# Nanobody variants against a DUF413 domain-containing protein from Aliivibrio

Target sequence: MRRSVRFYDDNNFPNGFIYHGFSVEEAAILDNYGLTMKGLLDGSLIPESDEEKSFLVGVKNEDKSISLFVQCWLKYYDKL

Starting nanobody, numbered sequentially along the chain: QVQLQESGGGLVQAGGSLKLSCTASGLLSRINALGWFRQIARKKREFVASIIIVNSNTNYLDSVKGRFIISRDDAKNTLYLQMNSLKPEDTAVYYCAAKLVVLDVGDAESYNYWGQGTQVTVSS

Folding the sequences together gives this model.
Amino acid sequence: MRRSVRFYDDNNFPNGFIYHGFSVEEAAILDNYGLTMKGLLDGSLIPESDEEKSFLVGVKNEDKSISLFVQCWLKYYDKL
Amino acid sequence: QVQLQESGGGLVQAGGSLKLSCTASGLLSRINALGWFRQIARKKREFVASIIIVNSNTNYLDSVKGRFIISRDDAKNTLYLQMNSLKPEDTAVYYCAAKLVVLDVGDAESYNYWGQGTQVTVSS
């Protein structure tokens, strides 16, 4: 999973994810990889690794067991 | 999680026009592409048209290009299919569909949510 500039969603999660029911580990994943995950899902990024392809399969199937990336992103969706 | 409801189907003569609607409700923020499919008898659902939410890019089945126009109205959460110059071969049940991931927009199996369908019948 490609690291990105920090992902912010201050309209939905003021002051960052840690204050809105995410663990330290989950918040770090969203902060450092959230823009990559968003771009992979909306089609603005093409997957470049097996991990990125697995993430798309996991979100497509709504399967939290695929990876921590899928788990974190589906949790982010559930809180929107 | 996402509910889709088609309307606007019916009986029309060849050369005529219909406009299909698909109203969406539920957890719409997770939807990244929308599409129309059609099904004739017991065949697999055939891709007709798609639109990508982030950039409005469209794709069409070659046999409907120039006759069908996909569009959306975000204020109404509604997807449209304007069908012009209809042919008897366009007779099918038409389904709207929504997907979480933009890859493979022409593959019915990649779509997560489906409407119940609306019948379009084109008489010769």

All structures and binding effects described here are computed predictions, not measurements.

## Loop contacts around target Tyr77, Lys60 and Asp42

The first variant is R30W/N112Y. Arg30 in CDR1 lies against target Tyr77, hydrogen-bonds to its backbone and forms a salt bridge with target Asp78, while Asn112 in CDR3 hydrogen-bonds to the backbone of target Lys60. The variant's affinity is estimated to be far lower than that of the starting design. No reliable bound arrangement emerges. Either aromatic ring may be too bulky for a site that held a polar side chain.

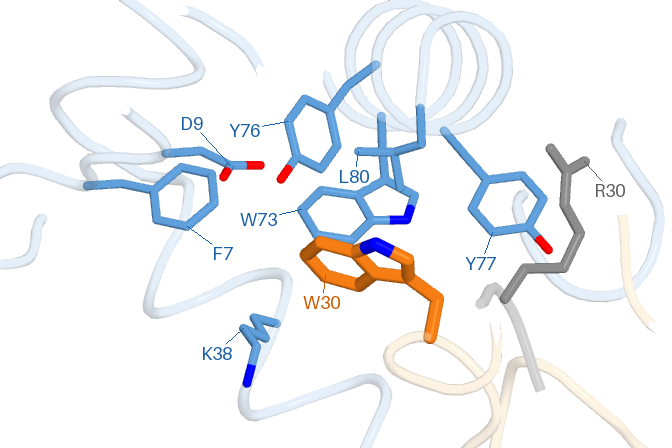
R30W near target Tyr77 and Leu80, with the old side chain in gray, the new one in orange and target residues in blue. These views use one predicted model apiece and draw its polar contacts as dashes; the discussion ignores those that don't recur across predictions.

S110N/N112H changes CDR3 at Ser110, which grazes target Lys60, and at Asn112, which bonds to that residue's backbone. Predicted binding after these mutations is much weaker, and the model cannot place the nanobody with confidence. Histidine can donate a hydrogen bond, but its ring may not reproduce the geometry of the asparagine amide.

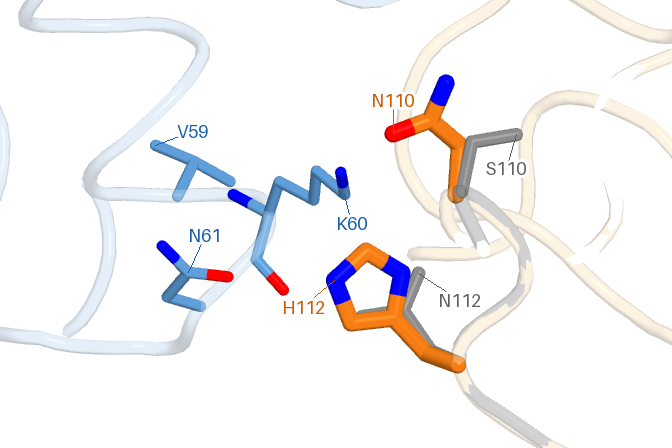
S110N/N112H beside target Val59, Lys60 and Asn61, overlaid on the earlier design's pose.

S29G/N32I alters CDR1, where Ser29 brushes target Leu80 and Asn32 rests on target Leu41 and Asp42. For this variant, we'd expect binding to be much weaker than the starting design's. The docking is uncertain. Isoleucine may be a poor neighbour for the charged aspartate, and glycine could also loosen the loop.

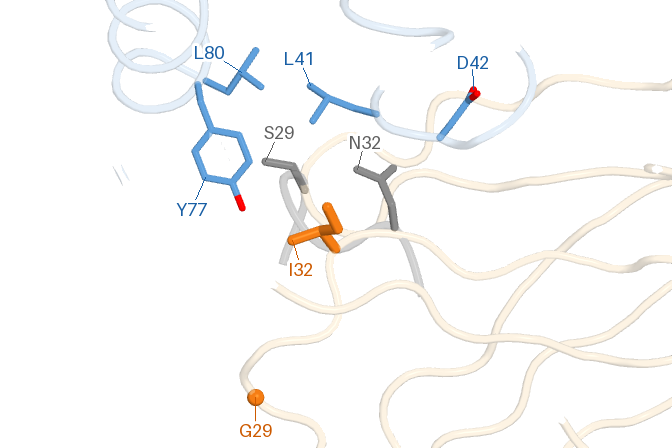
S29G/N32I with target Leu41, Asp42, Tyr77 and Leu80.

L100V/S110P replaces two CDR3 residues: Leu100, which sits against target Glu62, and Ser110, at the edge of target Lys60. Estimated affinity falls far below that of the starting design, with no dependable model of the complex. Valine has less reach than leucine and proline restricts the backbone, so either could disturb how the loop meets the target.

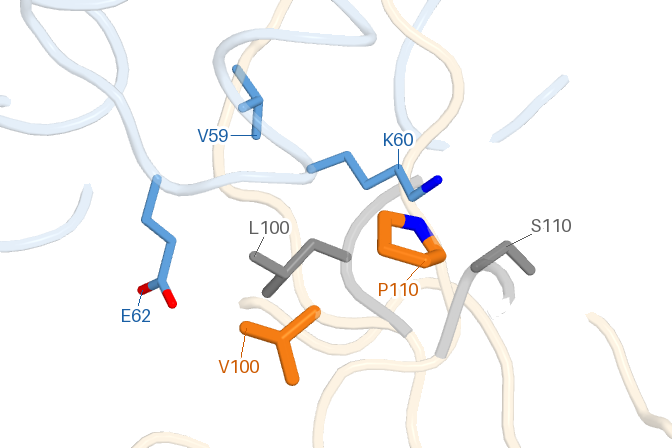
L100V/S110P near target Val59, Lys60 and Glu62, superimposed on the earlier pose.

In V102E/N112K, the Asn112 amide is exchanged along with Val102 in CDR3, which contacts target Asp42 and Gly43 and makes a main-chain hydrogen bond with the backbone of target Leu41. Binding is predicted to be much weaker. No bound orientation is well supported. A glutamate could be repelled by target Asp42, and a lysine by target Lys60.

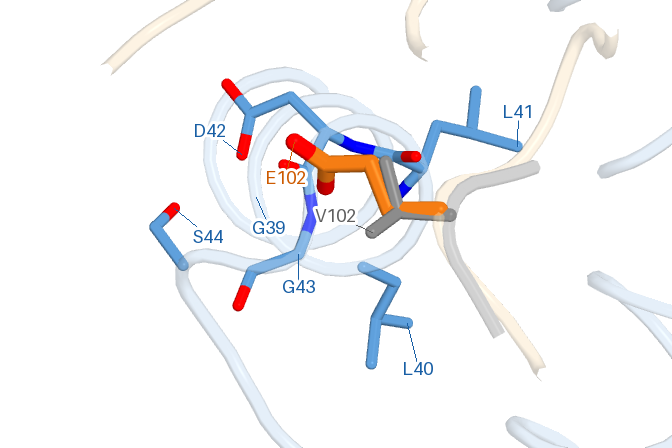
V102E near target Leu41, Asp42 and Gly43, laid onto the earlier pose.

N32R/V54A changes Asn32 and the CDR2 residue Val54, both of which lean on target Asp42. We'd expect this variant to bind far more weakly than the starting design. Its placement is unresolved, so there is no evidence that arginine pairs with the aspartate. The long side chain may crowd the site, while alanine offers less contact surface than valine.

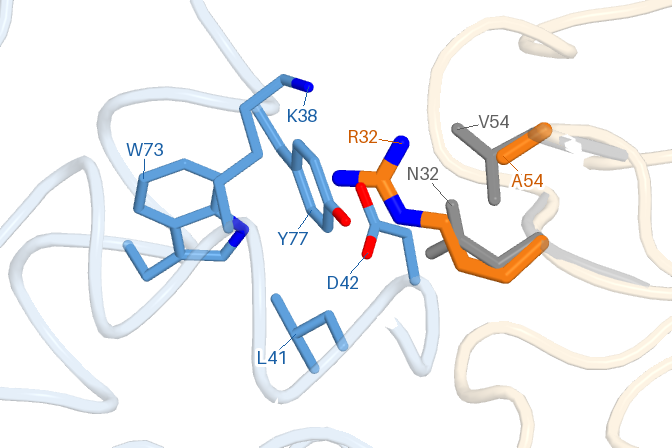
N32R/V54A around target Leu41 and Asp42, shown on the earlier pose.

N32S/N112S substitutes serine for both asparagines, one against target Leu41 and Asp42 and the other bonded to target Lys60. Affinity is estimated to be far lower, again without a trustworthy complex. Serine is polar but shorter, which suggests that polarity alone is insufficient at one or both positions. The starting design remains the best so far.

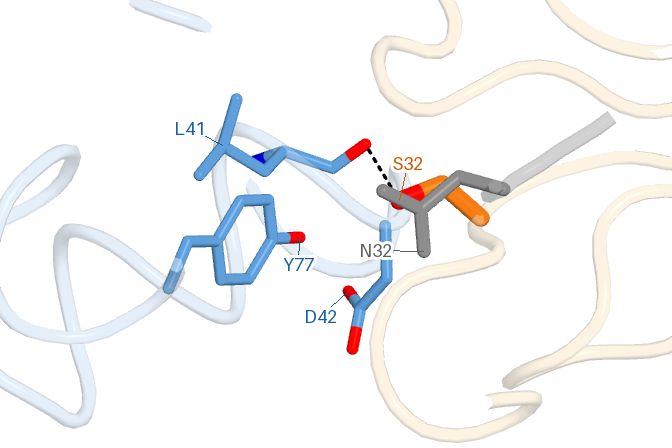
N32S with target Leu41, Asp42 and Tyr77.

## CDR3 along the target surface from Leu56 to Glu62

K99A/L100Y changes adjacent CDR3 residues. Lys99 has no persistent contact with the target, and Leu100 meets target Glu62. Modelled binding after these mutations is stronger, and the variant becomes the best design so far. Tyr100 still lies on target Glu62, and Ala99 makes no lasting contact, so the contacts do not explain the gain. Removing the lysine might help indirectly through the shape or charge of the loop.

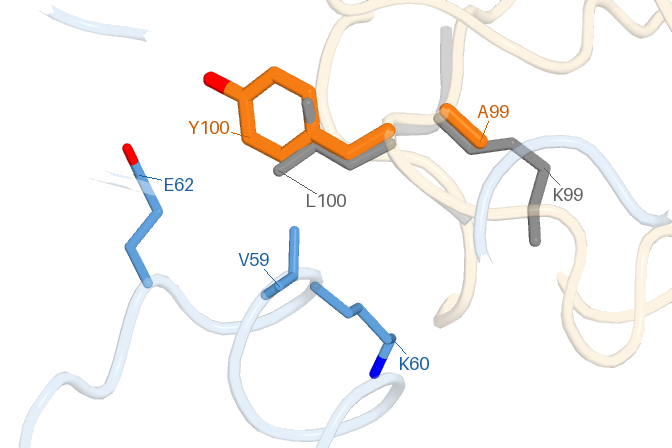
K99A/L100Y near target Val59, Lys60 and Glu62.

On that background, L27T/Y100L replaces Leu27, a CDR1 residue with no regular target contact, and returns the tyrosine on target Glu62 to leucine. We'd expect stronger binding than for the best design so far, and both mutations are carried forward. Thr27 remains off the interface, Leu100 contacts target Glu62, and nanobody Leu103 now rests on target Lys60. Tyrosine is evidently dispensable: the design differs from the start only by L27T/K99A, whose benefit is presumably indirect.

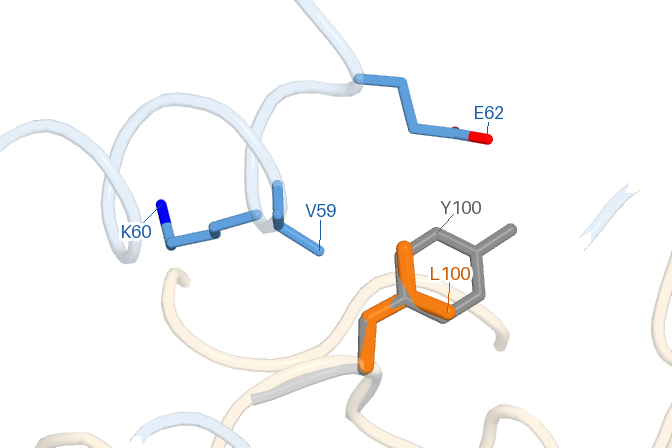
Y100L near target Val59, Lys60 and Glu62.

S29G/L103A shortens Ser29, which skims target Leu80, and Leu103 in CDR3, which covers target Leu56 and Lys60. The variant's estimated affinity is lower than that of the best design so far. Gly29 only grazes target Tyr77, and Ala103 no longer holds any steady contact. Loss of nonpolar contact with the target's leucine and the hydrocarbon stem of its lysine is a likely cause, although S29G may contribute.

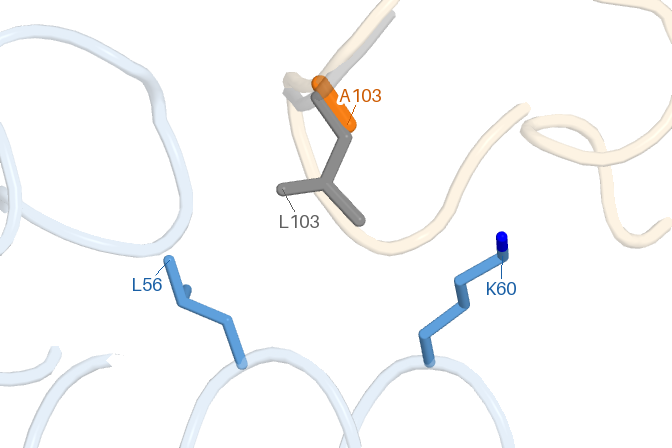
L103A with target Leu56 and Lys60.

L100F/V101K changes Leu100, on target Glu62, and its CDR3 neighbour Val101, which nestles among target Leu41, Leu56, Val59 and Lys60. Predicted binding is much weaker, and no convincing docked structure results. Since an earlier variant accommodated tyrosine at position 100, V101K is the likelier cause. It would put a positive charge into a largely hydrophobic patch beside a target lysine.

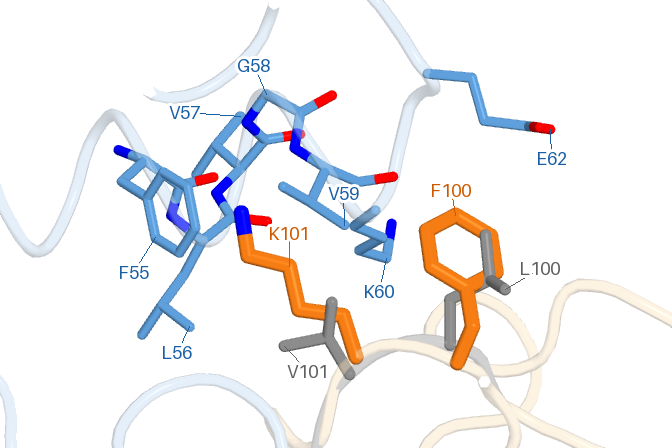
L100F/V101K near target Leu56, Val59, Lys60 and Glu62, overlaid on the earlier pose.

## The target's Tyr77 face and the neighbouring loop contacts

R30G/A108P removes the Arg30 side chain, which engages target Tyr77 and Asp78, and replaces Ala108, a CDR3 residue without sustained target contact. For this variant, we'd expect binding to be stronger than that of the best design so far, which it replaces.

Gly30 only brushes target Tyr77 and Leu80, and Pro108 stays off the interface. The arginine's salt bridge and hydrogen bond disappear, as does a backbone hydrogen bond between nanobody Glu109 and target Lys60. In exchange, Leu100 reaches target Val59 and Tyr77, and Asn112 gains a hydrogen bond to target Glu62. Glycine may make room for CDR3 to settle closer, or proline may stiffen that loop in a useful shape; the pair does not separate these effects.

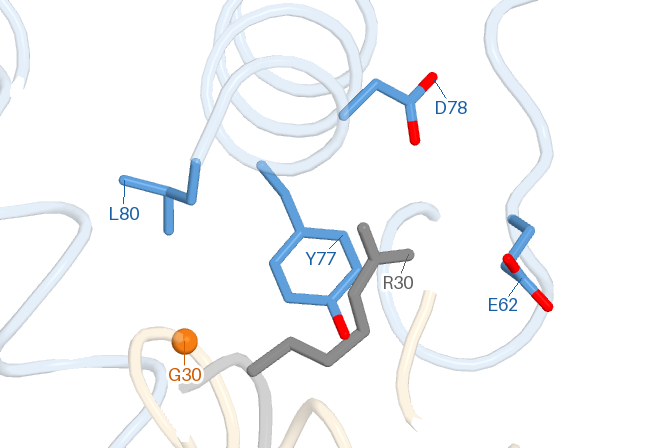
R30G with target Glu62, Tyr77, Asp78 and Leu80.

V54R/L100W enlarges Val54, on target Asp42, and Leu100, now set against target Val59, Glu62 and Tyr77. Affinity is estimated to be far lower than that of the best design so far. Arg54 hydrogen-bonds to the backbone of target Asp42 and adds contact with target Ser44, while Trp100 extends to target Leu74. However, Leu103 leaves target Lys60, Asn112 loses its bond to target Glu62, and nanobody Tyr113 comes off target Tyr77. The larger side chains seem to gain local contacts at the expense of the wider CDR3 fit.

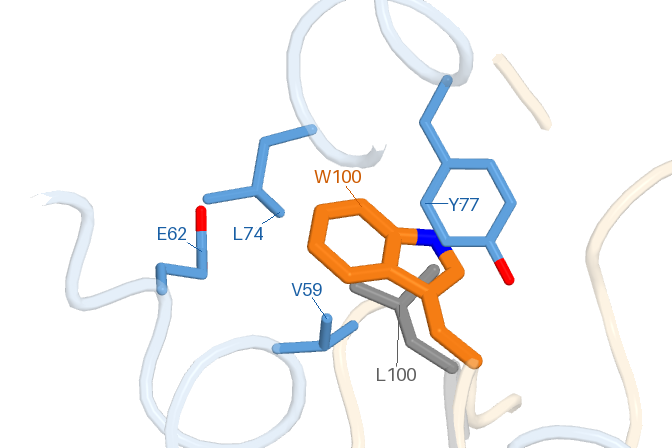
L100W among target Val59, Glu62, Leu74 and Tyr77.

G30W/Y113A changes Gly30, which lightly touches target Tyr77 and Leu80, and Tyr113 in CDR3, which lies against that same tyrosine. Binding after these mutations is computed to be much weaker. Trp30 contacts target Tyr77, but Ala113 has no stable contact, Leu100 loses target Val59, and Asn112 no longer bonds to target Glu62. A ring supplied by CDR1 apparently cannot replace the one from CDR3, and its bulk may itself displace that loop.

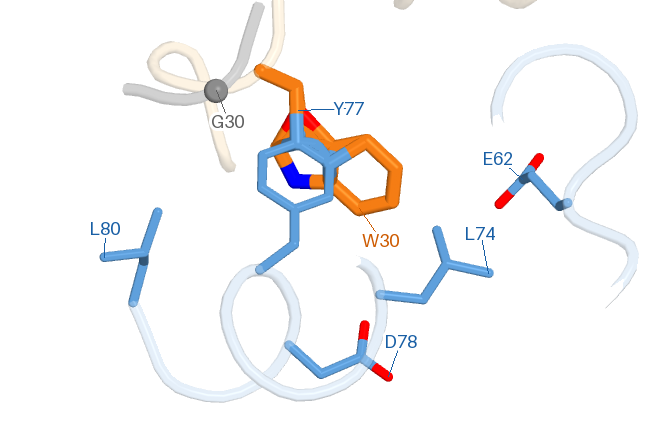
G30W near target Glu62, Leu74, Tyr77 and Asp78.

V102L/Y113L places leucine at Val102, which adjoins target Leu41, Asp42 and Gly43, and at Tyr113, on target Tyr77. We'd expect weaker binding than for the best design so far. Leu102 keeps the main-chain bond to target Leu41 and the contact with Asp42 but loses Gly43, and Leu113 scarcely reaches target Tyr77. Both sites stay hydrophobic, so shape probably matters: a compact valine at one, a broad ring at the other.

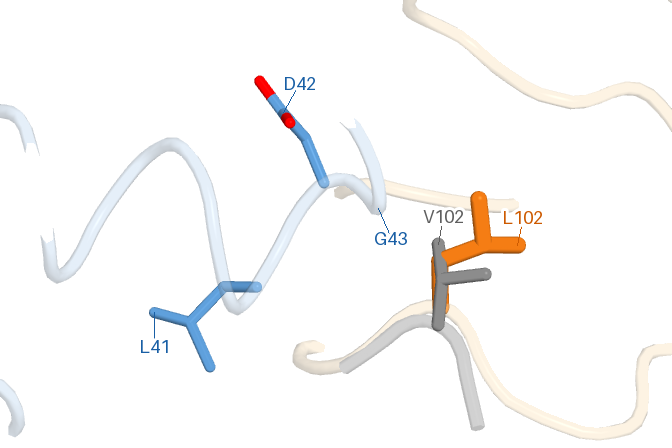
V102L with target Leu41, Asp42 and Gly43.

N32A/N112D replaces Asn32, against target Leu41 and Asp42, and Asn112, which hydrogen-bonds to target Glu62 and the Lys60 backbone. Estimated affinity is far lower than that of the best design so far. Ala32 retains only glancing contact, and Asp112 trades the hydrogen bonds for a salt bridge with target Lys60. The nanobody shifts, bringing Ile52, Val54 and Leu103 onto target Gly43, Ser44 and Lys53, respectively, while Leu100 loses target Val59, Glu62 and Tyr77. Aspartate lacks the amide's hydrogen-bond donor and may be repelled by target Glu62, which could help drive the shift.

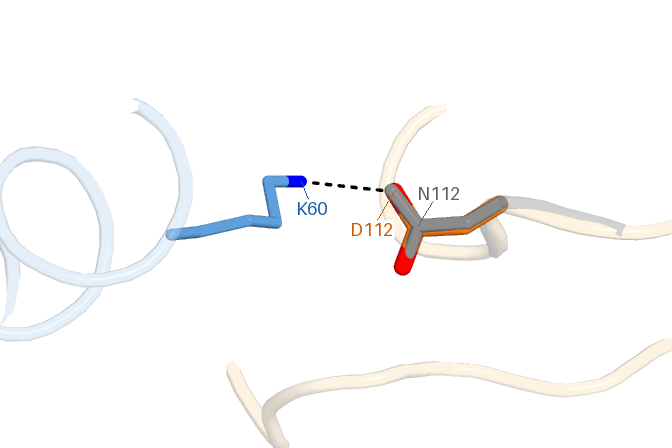
N112D and target Lys60, with the old nanobody laid onto the new pose.

## The interface as a whole

The best design overall carries L27T/R30G/K99A/A108P. Its interface is modelled with confidence, and it is predicted to bind far more strongly than the starting nanobody.

Final sequence: QVQLQESGGGLVQAGGSLKLSCTASGTLSGINALGWFRQIARKKREFVASIIIVNSNTNYLDSVKGRFIISRDDAKNTLYLQMNSLKPEDTAVYYCAAALVVLDVGDPESYNYWGQGTQVTVSS

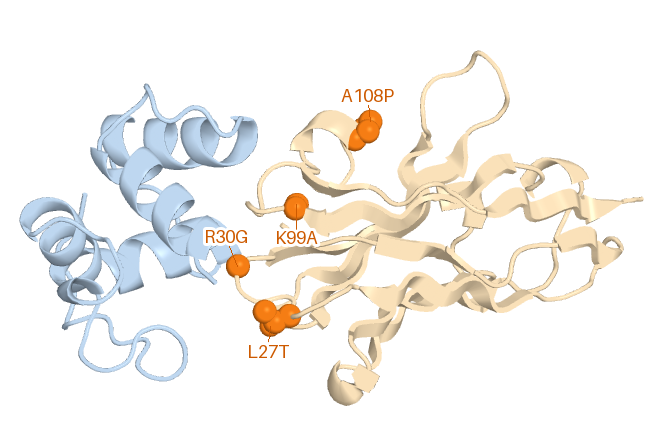
The final complex, with the target in pale blue, the nanobody in pale orange and side chains that differ from the start as orange spheres.

The predictions favor an interface carried mainly by hydrophobic CDR3 residues: Leu100 against target Val59, Glu62 and Tyr77; Val101 in the patch formed by target Leu41, Leu56, Val59 and Lys60; a compact Val102 whose backbone bonds to target Leu41; and Leu103 on target Lys60. They also favor a neutral amide at position 112, bonding to target Lys60 and Glu62, and an aromatic ring at 113 against target Tyr77. Outside CDR3, they favor keeping Asn32 and Val54 beside target Asp42, with glycine at position 30.

Because mutations came in pairs, these preferences are inferences. The predictions argue against charges at nanobody positions 101, 102 and 112, tryptophan at 30 or 100, trimming Leu103 or Tyr113, and replacing Asn32 or Asn112. On this target, an added salt bridge or larger side chain appears to be worth less than preserving the close fit of CDR3.